A two-helix minibinder against a NUDIX hydrolase

The target is a NUDIX family hydrolase from the Microgenomates group, and the sequence used may represent just one domain of the protein.

Target sequence: MSRYHQDEETRVSGERHAGIVIKDKKILLIHRIKEGYEYYVFPGGHRRIDETGSQTVIREAAEETGIKVNDPELAFEFKDYRTRNTDYYYFCEGNQGDQPHLNGEEAGADPEVDYYDPLWINLEKIEELNILPKYAKWWLIEFLKNK

The starting minibinder has 63 residues: MKTYEEAKAETKENRYAIADKYSKKQKGKDMSQEEADELMSEELADLKQAFKEFKEYLEKLAQ

Co-folded model of the target and the binder:
Amino acid sequence: MSRYHQDEETRVSGERHAGIVIKDKKILLIHRIKEGYEYYVFPGGHRRIDETGSQTVIREAAEETGIKVNDPELAFEFKDYRTRNTDYYYFCEGNQGDQPHLNGEEAGADPEVDYYDPLWINLEKIEELNILPKYAKWWLIEFLKNK
Amino acid sequence: MKTYEEAKAETKENRYAIADKYSKKQKGKDMSQEEADELMSEELADLKQAFKEFKEYLEKLAQ
């Protein structure tokens, strides 16, 4: 029996780790339009069993946006009633100057049907955007006001 | 007077209770996007109140 192992990476259910990636007064968000509904989300995903939450954010940001992020630091967490995940949010600094782009499987998606576009958004504009989850948007705005 | 760690734990418990409340309101229902948005807005209002209570405690602690 082979001891050689080529596992698919196992993901931990019940956790989501997301990055609040800020550089030069802009935040990295993913612009979505799905079935006519427009919204913005933070880059992130499920933790692999052999990762920390910080490593998850670094990997997911690179996979989803092509942006390298540094030194994720846990900022807050909340329980998402819709998915039943505990969502963890990390402050991160993004690599300077890079343009975000789709990586991997999303690159072939039809933008007319399921739009998926990572981008840098000016922090001054975030109040007017439909950023989800609503609690994460609110928390971020309150944090920025009290800085 | 409760400690900072006790207040932090209580605030977390409040968020989990709020999540349970809204999970039960959603359970087994097909919702339009408009209905889902309204429910998320109701949840946000509850979460804001829980955060306000924690912030007021921190302000008293600073006195």
């Amino acid at each position: 029996m082979s001891r050689y192992h080529q596992d698919e990476e196992t993901r931990v259910s019940g956790e989501r780790h997301a990055g609040i990636v800020i550089k030069d007064k802009k935040i990295l968000l993913i612009h979505r339009i799905k079935e006519g509904y427009e919204y913005y989300v933070f880059p992130g995903g499920h933790r692999r069993i052999d990762e920390t939450g910080s490593q998850t954010v670094i990997r997911e940001a690179a996979e989803e946006t092509g942006i390298k992020v540094n030194d994720p630091e846990l900022a807050f967490e909340f329980k998402d009633y819709r998915t039943r995940n505990t969502d963890y949010y990390y402050f991160c600094e993004g690599n300077q100057g890079d343009q975000p782009h789709l990586n991997g499987e999303e690159a072939g998606a039809d933008p007319e049907v399921d739009y998926y576009d990572p981008l840098w958004i000016n922090l001054e504009k975030i109040e007017e955007l439909n950023i989800l989850p609503k609690y994460a948007k609110w928390w971020l705005i309150e944090f920025l006001k009290n800085k | 007077m409760k400690t900072y760690e006790e207040a932090k734990a209580e605030t977390k418990e409040n968020r989990y209770a709020i999540a349970d409340k809204y999970s039960k309101k959603q359970k087994g229902k097909d919702m339009s996007q408009e209905e889902a948005d309204e429910l998320m807005s109701e949840e946000l209002a509850d979460l804001k109140q829980a955060f306000k209570e924690f912030k007021e405690y921190l302000e008293k602690l600073a006195q």

The site on the target spans strand residues, including Y37, E77, K79 and R84, a loop bearing Y81 and R82, and a helix presenting K134, Y135 and W138. It thus mixes aromatic surfaces with charged, mostly basic, side chains. The binder's first helix lies along target E77, K79 and Y81, while its second runs from target Y37 past Y81 to W138. All structures and effects on binding described here are computed, and none has been measured. Each variant is built on, and compared with, the incumbent, meaning the best design so far. Mutations always refer to the binder.

The first variant combines A19Q and Y22L and is predicted to destabilize the complex severely. In the starting design, binder A19 sits against target K79 and Y81, and binder Y22 also leans on Y81. The variant cannot be placed reliably, so its contacts are unknown. Glutamine may be too large for the space alanine fills, or leucine may be a poor substitute for an aromatic ring. The starting design remains the incumbent.

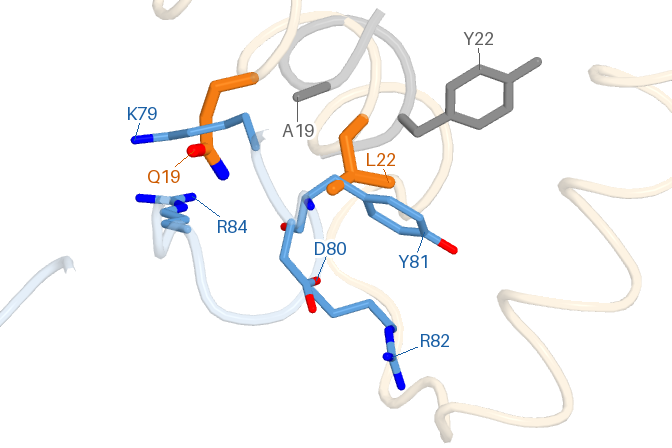
A19Q and Y22L laid onto the incumbent's pose near target K79 and Y81, with old side chains in gray, new ones in orange and target residues in blue. Only one of the repeated predictions is pictured each time, with dashes for its possible hydrogen bonds; the discussion ignores those that don't recur across predictions.

L44M, made alone, is predicted to impair binding greatly. Binder L44, on the second helix, nestles against target K134, Y135 and W138, and with methionine there no dependable pose emerges. Both residues are hydrophobic, which suggests that this patch prefers the compact, branched shape of leucine to a longer, more flexible chain. Leucine is retained.

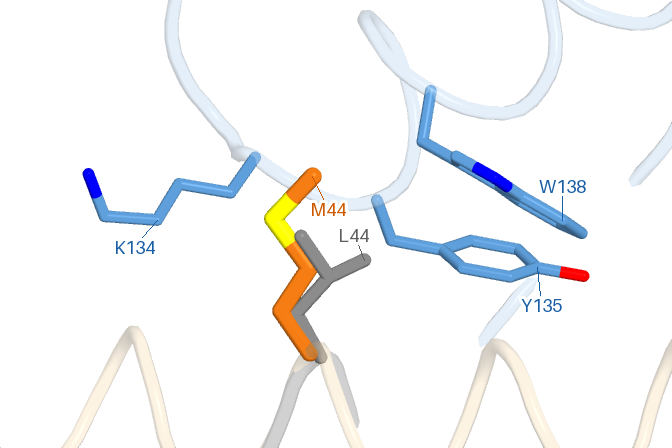
L44M laid onto the incumbent's pose beside target K134, Y135 and W138.

Together, S23A, Q26R and M40E are predicted to boost binding. Binder M40 lay against target Y81, R82 and K134. Glutamate keeps the contact with K134, adds a hydrogen bond to its backbone and forms a salt bridge with R82, a natural fit for so basic a spot. On the first helix, binder R26 reaches target R82 as well as the Y81 that glutamine touched, while A23, like the serine before it, only grazes Y81. The glutamate offers the most obvious explanation, although its share is not isolated. All three mutations are carried forward.

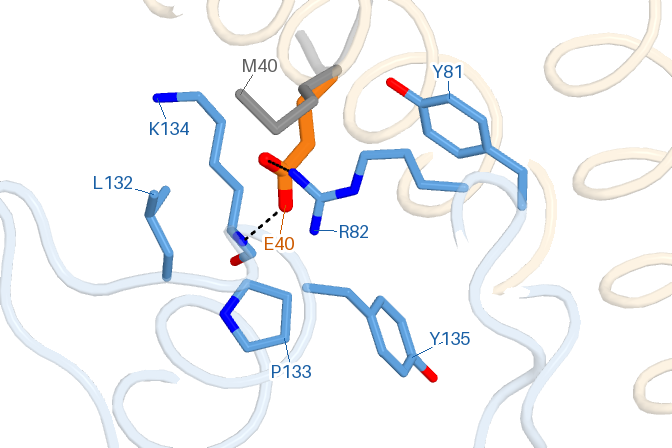
M40E among target Y81, R82, P133 and K134.

The pair D30N and Q33Y is predicted to stabilize the complex further. Binder position 30 lies in the loop between the helices and has no lasting contact with the target as either residue. At position 33, glutamine met target Y37, whereas tyrosine covers both Y37 and E35. The broader surface of the ring plausibly helps, though removing a negative charge from the loop could also contribute. This variant becomes the incumbent.

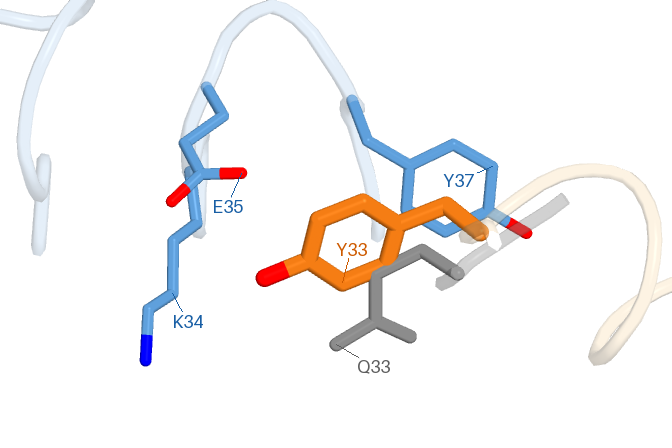
Q33Y beside target K34, E35 and Y37.

With D20A, the substitution of a single residue is predicted to diminish binding sharply. In the incumbent, binder D20 on the first helix forms a salt bridge with target R84. Alanine cannot make that pairing, and the variant has no trustworthy placement. Since alanine generally suits a helix well, the lost carboxylate is a likelier cause than damage to the fold. The mutation is discarded.

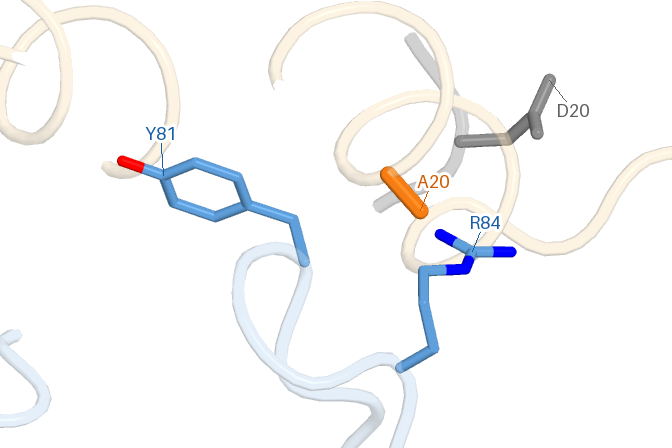
D20A laid onto the incumbent's pose near target Y81 and R84.

K12E with D20Q is likewise predicted to impair binding severely, and the pose becomes uncertain. Binder K12 only brushes target E77 at this stage, but a glutamate would bring like charges together. Glutamine at position 20 remains polar yet lacks the charge that pairs with target R84. The result agrees with a need for an acid there, although K12E may add a penalty of its own. Neither is kept.

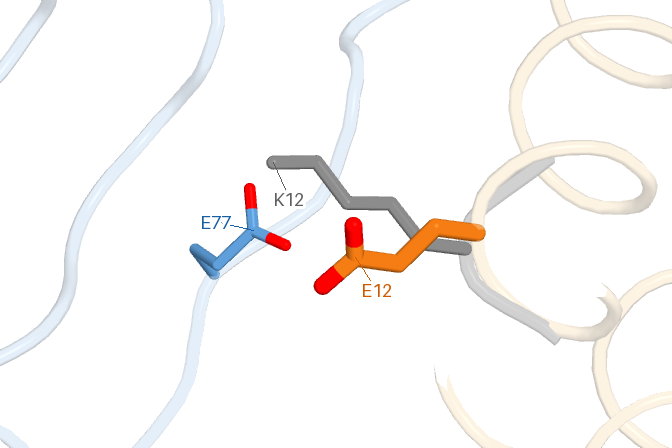
K12E laid onto the incumbent's pose next to target E77.

Introducing L39R and F51R is predicted to destabilize the complex greatly. On the second helix, binder L39 rests on target Y81 and binder F51 on target W138. Arginine can stack against aromatic rings, but these mutations trade hydrophobic contacts for positive charge facing an already basic site. That may be why no credible pose is found, though either mutation could be responsible. The incumbent stands.

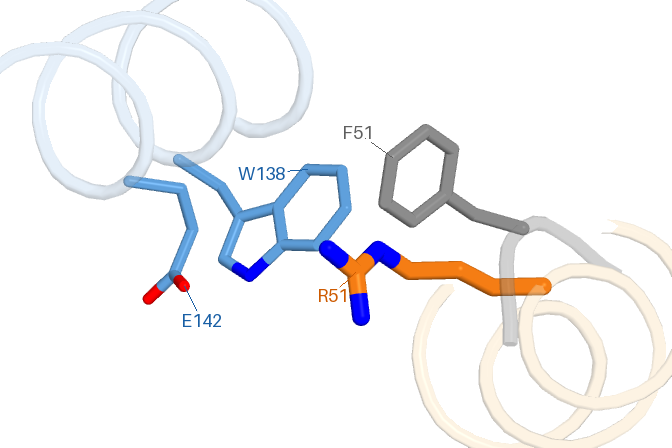
F51R laid onto the incumbent's pose near target W138 and E142.

For Y16N with K48W, the outcome is a large predicted loss of binding. Binder Y16 lies along target K79 and, in this incumbent, forms a hydrogen bond to T86, while binder K48 lies against target W138. Asparagine has much less reach than tyrosine, and tryptophan may be too bulky where a flexible lysine fitted. The variant's placement is too doubtful to distinguish these explanations, and it is set aside.

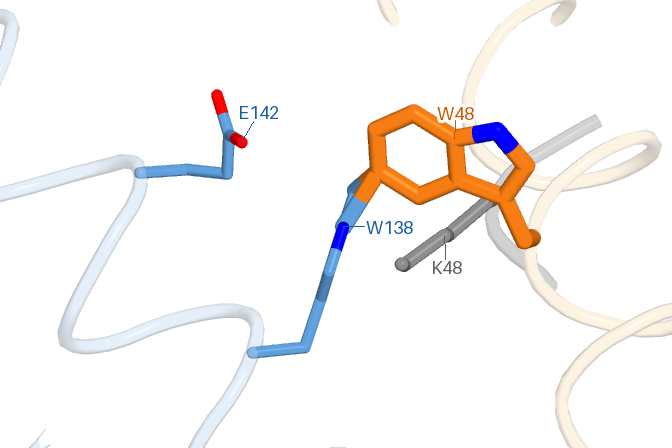
K48W beside target W138 and E142.

F51H on its own is predicted to improve binding. Histidine lies against target W138 just as phenylalanine did, so the contacts do not explain the gain. One possibility is that a smaller, more polar ring suits this end of the interface while still offering the tryptophan a flat face. H51 joins the incumbent.

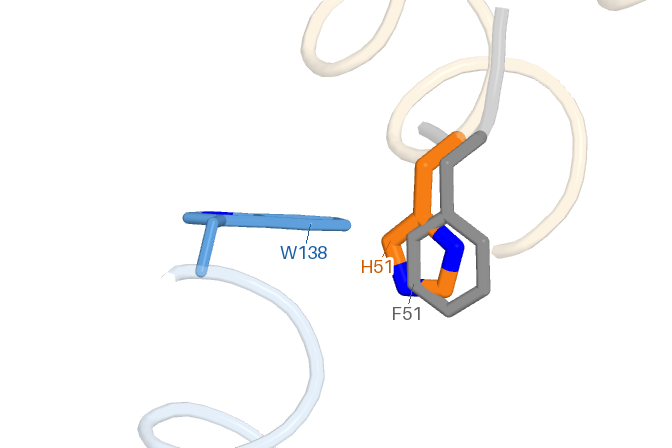
F51H against target W138.

The combination of Y33F, S41D and E43D is predicted to diminish binding drastically, leaving no reliable pose. In the incumbent, binder Y33 spreads over target K34, E35 and Y37, S41 touches target K134, and E43 lies against target Y81. Phenylalanine removes a hydroxyl from polar surroundings, and aspartate at 43 shortens the chain that meets Y81. Aspartate is also a poor helix former, so adding it at both 41 and 43 could weaken the second helix despite the nearby target lysine. None of the three is retained.

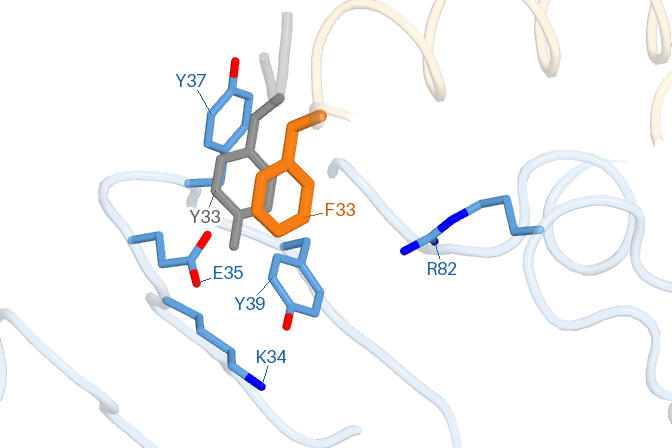
Y33F near target K34, E35 and Y37.

Y16D is predicted to leave binding essentially unchanged. The aspartate makes only slight contact with target K79, against which the tyrosine lay. Elsewhere, binder D20 gains a salt bridge to K79, while binder K12 loses the one it makes with target E77 in the incumbent, and these changes may offset each other. A ring at position 16 is evidently dispensable, which casts suspicion on K48W in the earlier pair without proving it responsible. The incumbent keeps Y16.

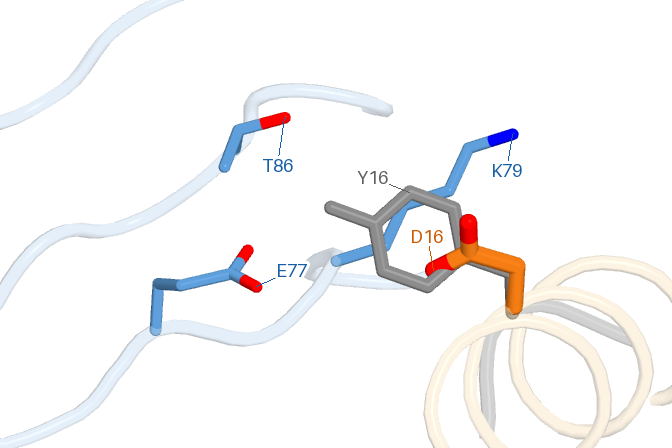
Y16D among target E77, K79 and T86.

Y33Q, E40M and H51F, which each restore a starting residue, are together predicted to destabilize the complex severely. No pose can be trusted for this variant. It gives up the ring spanning target K34, E35 and Y37, the carboxylate that engages target R82 and the backbone of K134, and the histidine beside target W138. The result supports the value of these residues as a group without ranking them, and all three stay in the incumbent.

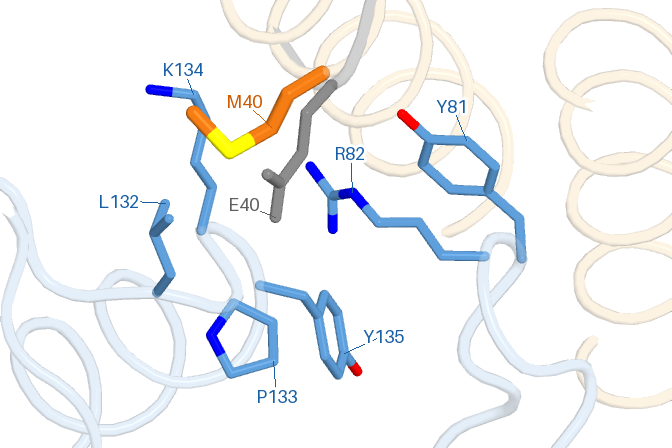
E40M laid onto the incumbent's pose near target Y81, R82 and K134.

A36E is predicted to have no appreciable effect on binding. Binder A36, on the second helix, scarcely reaches target Y81, whereas glutamate forms a hydrogen bond to Y81 and a salt bridge with R82. These new contacts bring no net benefit, perhaps because binder E40 already pairs with R82, or because ordering and desolvating another charged side chain costs as much as it returns. Alanine remains.

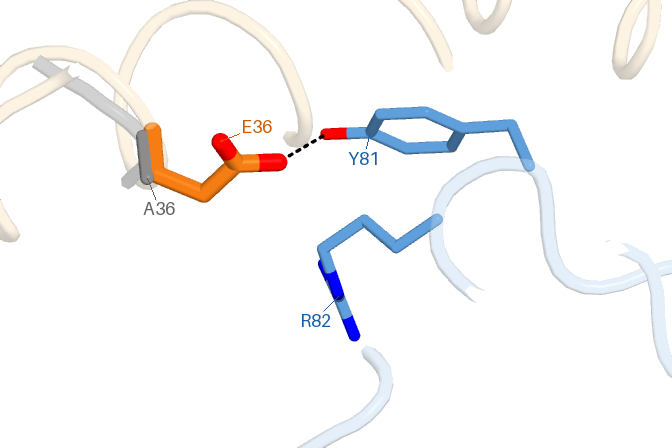
A36E beside target Y81 and R82.

Y16F with E40Q is predicted to impair binding. Phenylalanine preserves the contact with target K79. Glutamine still touches target K134 and forms the hydrogen bond to its backbone, but loses the salt bridge with R82 and the contact with Y81. Binder R15 also loses its hydrogen bond to the backbone of target E77. Because position 16 tolerated the much larger change to aspartate, the missing charge at 40 is the likelier cause, though it is not tested alone. The variant is rejected.

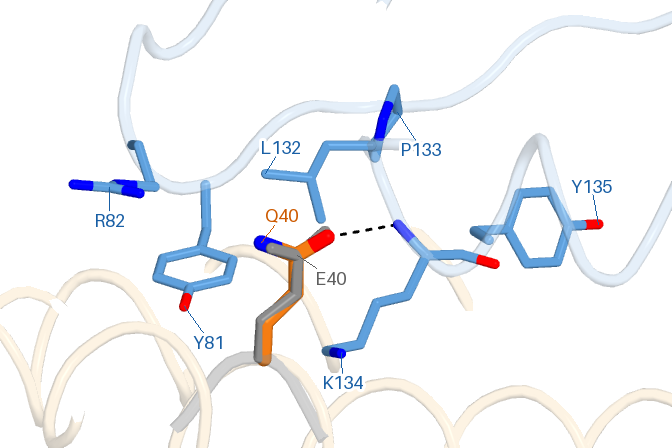
E40Q near target Y81, R82 and K134.

A variant carrying A23L, D37N and E40L is predicted to diminish binding greatly and has no convincing placement. In the incumbent, binder A23 fits against target Y81 and R84, where leucine may lack room. Binder D37 forms a hydrogen bond to target Y37 and a salt bridge with K134, and asparagine could preserve only the former. Leucine at 40 can make neither the salt bridge to target R82 nor the hydrogen bond to the K134 backbone. Crowding and lost charge are both plausible, and the incumbent is unchanged.

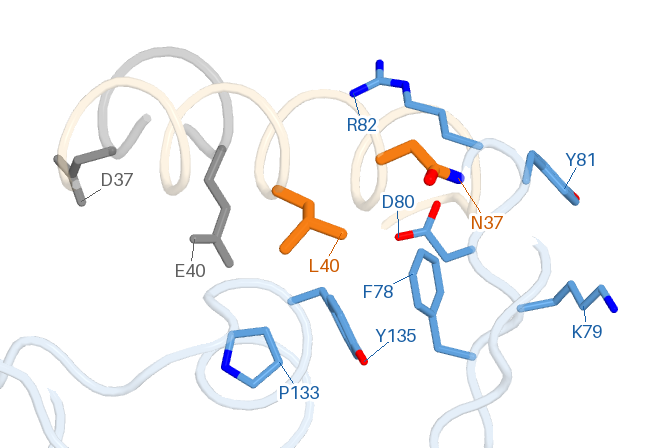
E40L and D37N with target Y81, R82, P133 and Y135.

R15N, Y22D and E43L together are predicted to impair binding severely, and the binder shifts on the target. Binder R15 formed a hydrogen bond to the backbone of target E77. Asparagine instead contacts F78 and K79, with hydrogen bonds to the K79 backbone and to Y81. Binder D22 has no persistent partner, and L43 meets target F78 in place of Y81. Binder A23 and R26 also leave Y81, and R26 leaves R82. New contacts appear, including binder I18 against Y81, but apparently cannot replace the original enclosure of that ring. These mutations are not adopted.

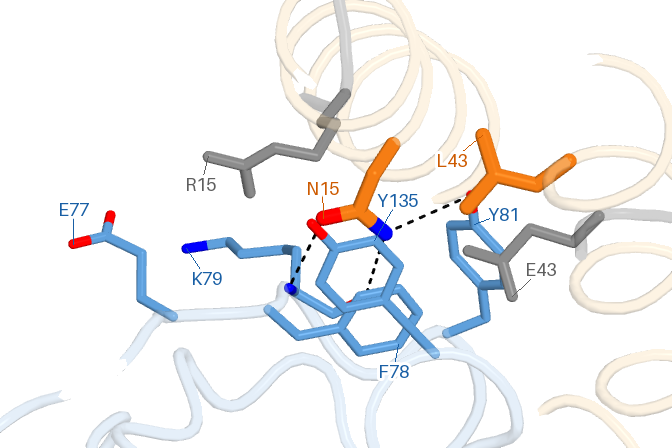
R15N and E43L among target E77, F78, K79 and Y81.

Pairing R15P with D37N is predicted to destabilize the complex greatly, and the pose is again unresolved. Proline cannot supply the hydrogen bond that binder R15 donates to the backbone of target E77, and it is likely to distort the first helix. D37N once more removes the charge facing target K134. Either could account for the loss, and both are dropped.

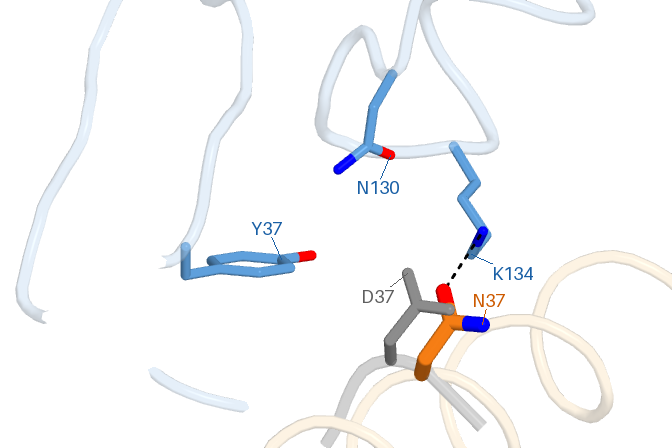
D37N near target Y37, N130 and K134.

Y33K, D37W and E40I are jointly predicted to cause a steep fall in binding. Lysine replaces the binder's ring with a positive charge near target K34, while bulky hydrophobic residues replace the acids that pair with target K134 and R82. With no secure pose to inspect, a reasonable inference is that this stretch of the second helix no longer complements the basic surface opposite. The incumbent is retained.

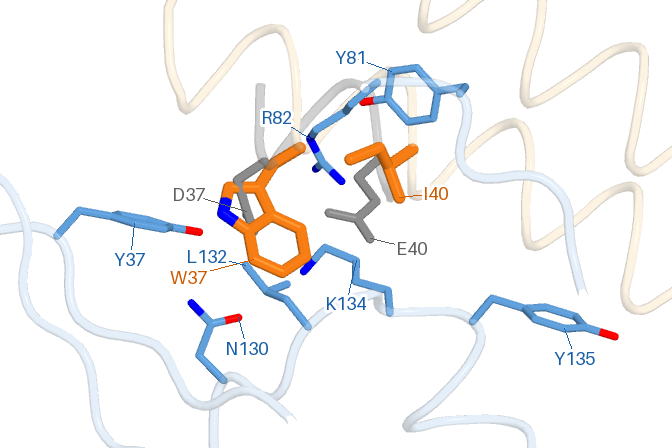
E40I and D37W laid onto the incumbent's pose near target Y37, R82 and K134.

K12P with A23V is predicted to diminish binding strongly, with no believable placement on the target. Proline removes the salt bridge from binder K12 to target E77 and may disrupt the first helix. Valine puts a branched side chain, less favorable in helices, where alanine fits against target Y81 and R84. As with A23L, crowding is possible but is not separated from the accompanying change. Neither mutation is kept.

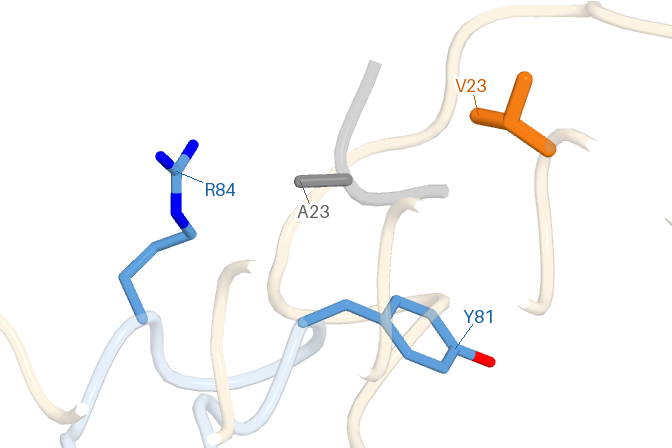
A23V laid onto the incumbent's pose beside target Y81 and R84.

The best design overall is the incumbent established by F51H, which carries S23A, Q26R, D30N, Q33Y, M40E and F51H. It is predicted to bind far better than the starting design, and its interface is modelled with confidence.

Final sequence: MKTYEEAKAETKENRYAIADKYAKKRKGKNMSYEEADELESEELADLKQAHKEFKEYLEKLAQ

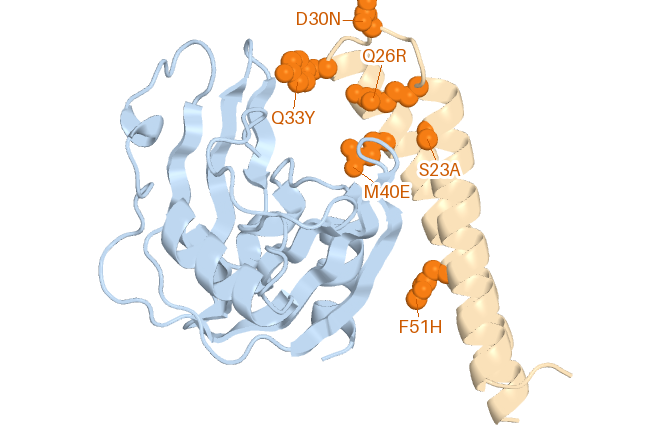
The whole final complex, with the target in pale blue, the binder in pale orange and side chains that differ from the start as orange spheres.

The predictions favor a binder that surrounds target Y81 and meets the nearby basic residues with acids. Binder A19, Y22, A23, R26, L39, E40 and E43 enclose that ring, and the small side chains at 19 and 23 appear worth keeping. Binder D20 pairs with target R84, E40 with R82 and D37 with K134, although only the acid at 20 is tested in isolation. Near target W138, the predictions favor leucine over methionine at binder position 44 and histidine over phenylalanine at 51. At the other end of the second helix, they favor tyrosine at 33, across target K34, E35 and Y37. Binder K12 and R15 engage target E77, while positions 16 and 36 allow some freedom, and an extra acid at either brings no predicted gain.

The predictions disfavor neutralizing the paired acids or reshaping L44. On the weaker evidence of combined mutations, they also disfavor enlarging the alanines at 19 and 23, placing arginine at 39 and 51 or tryptophan at 48, and introducing proline into the first helix.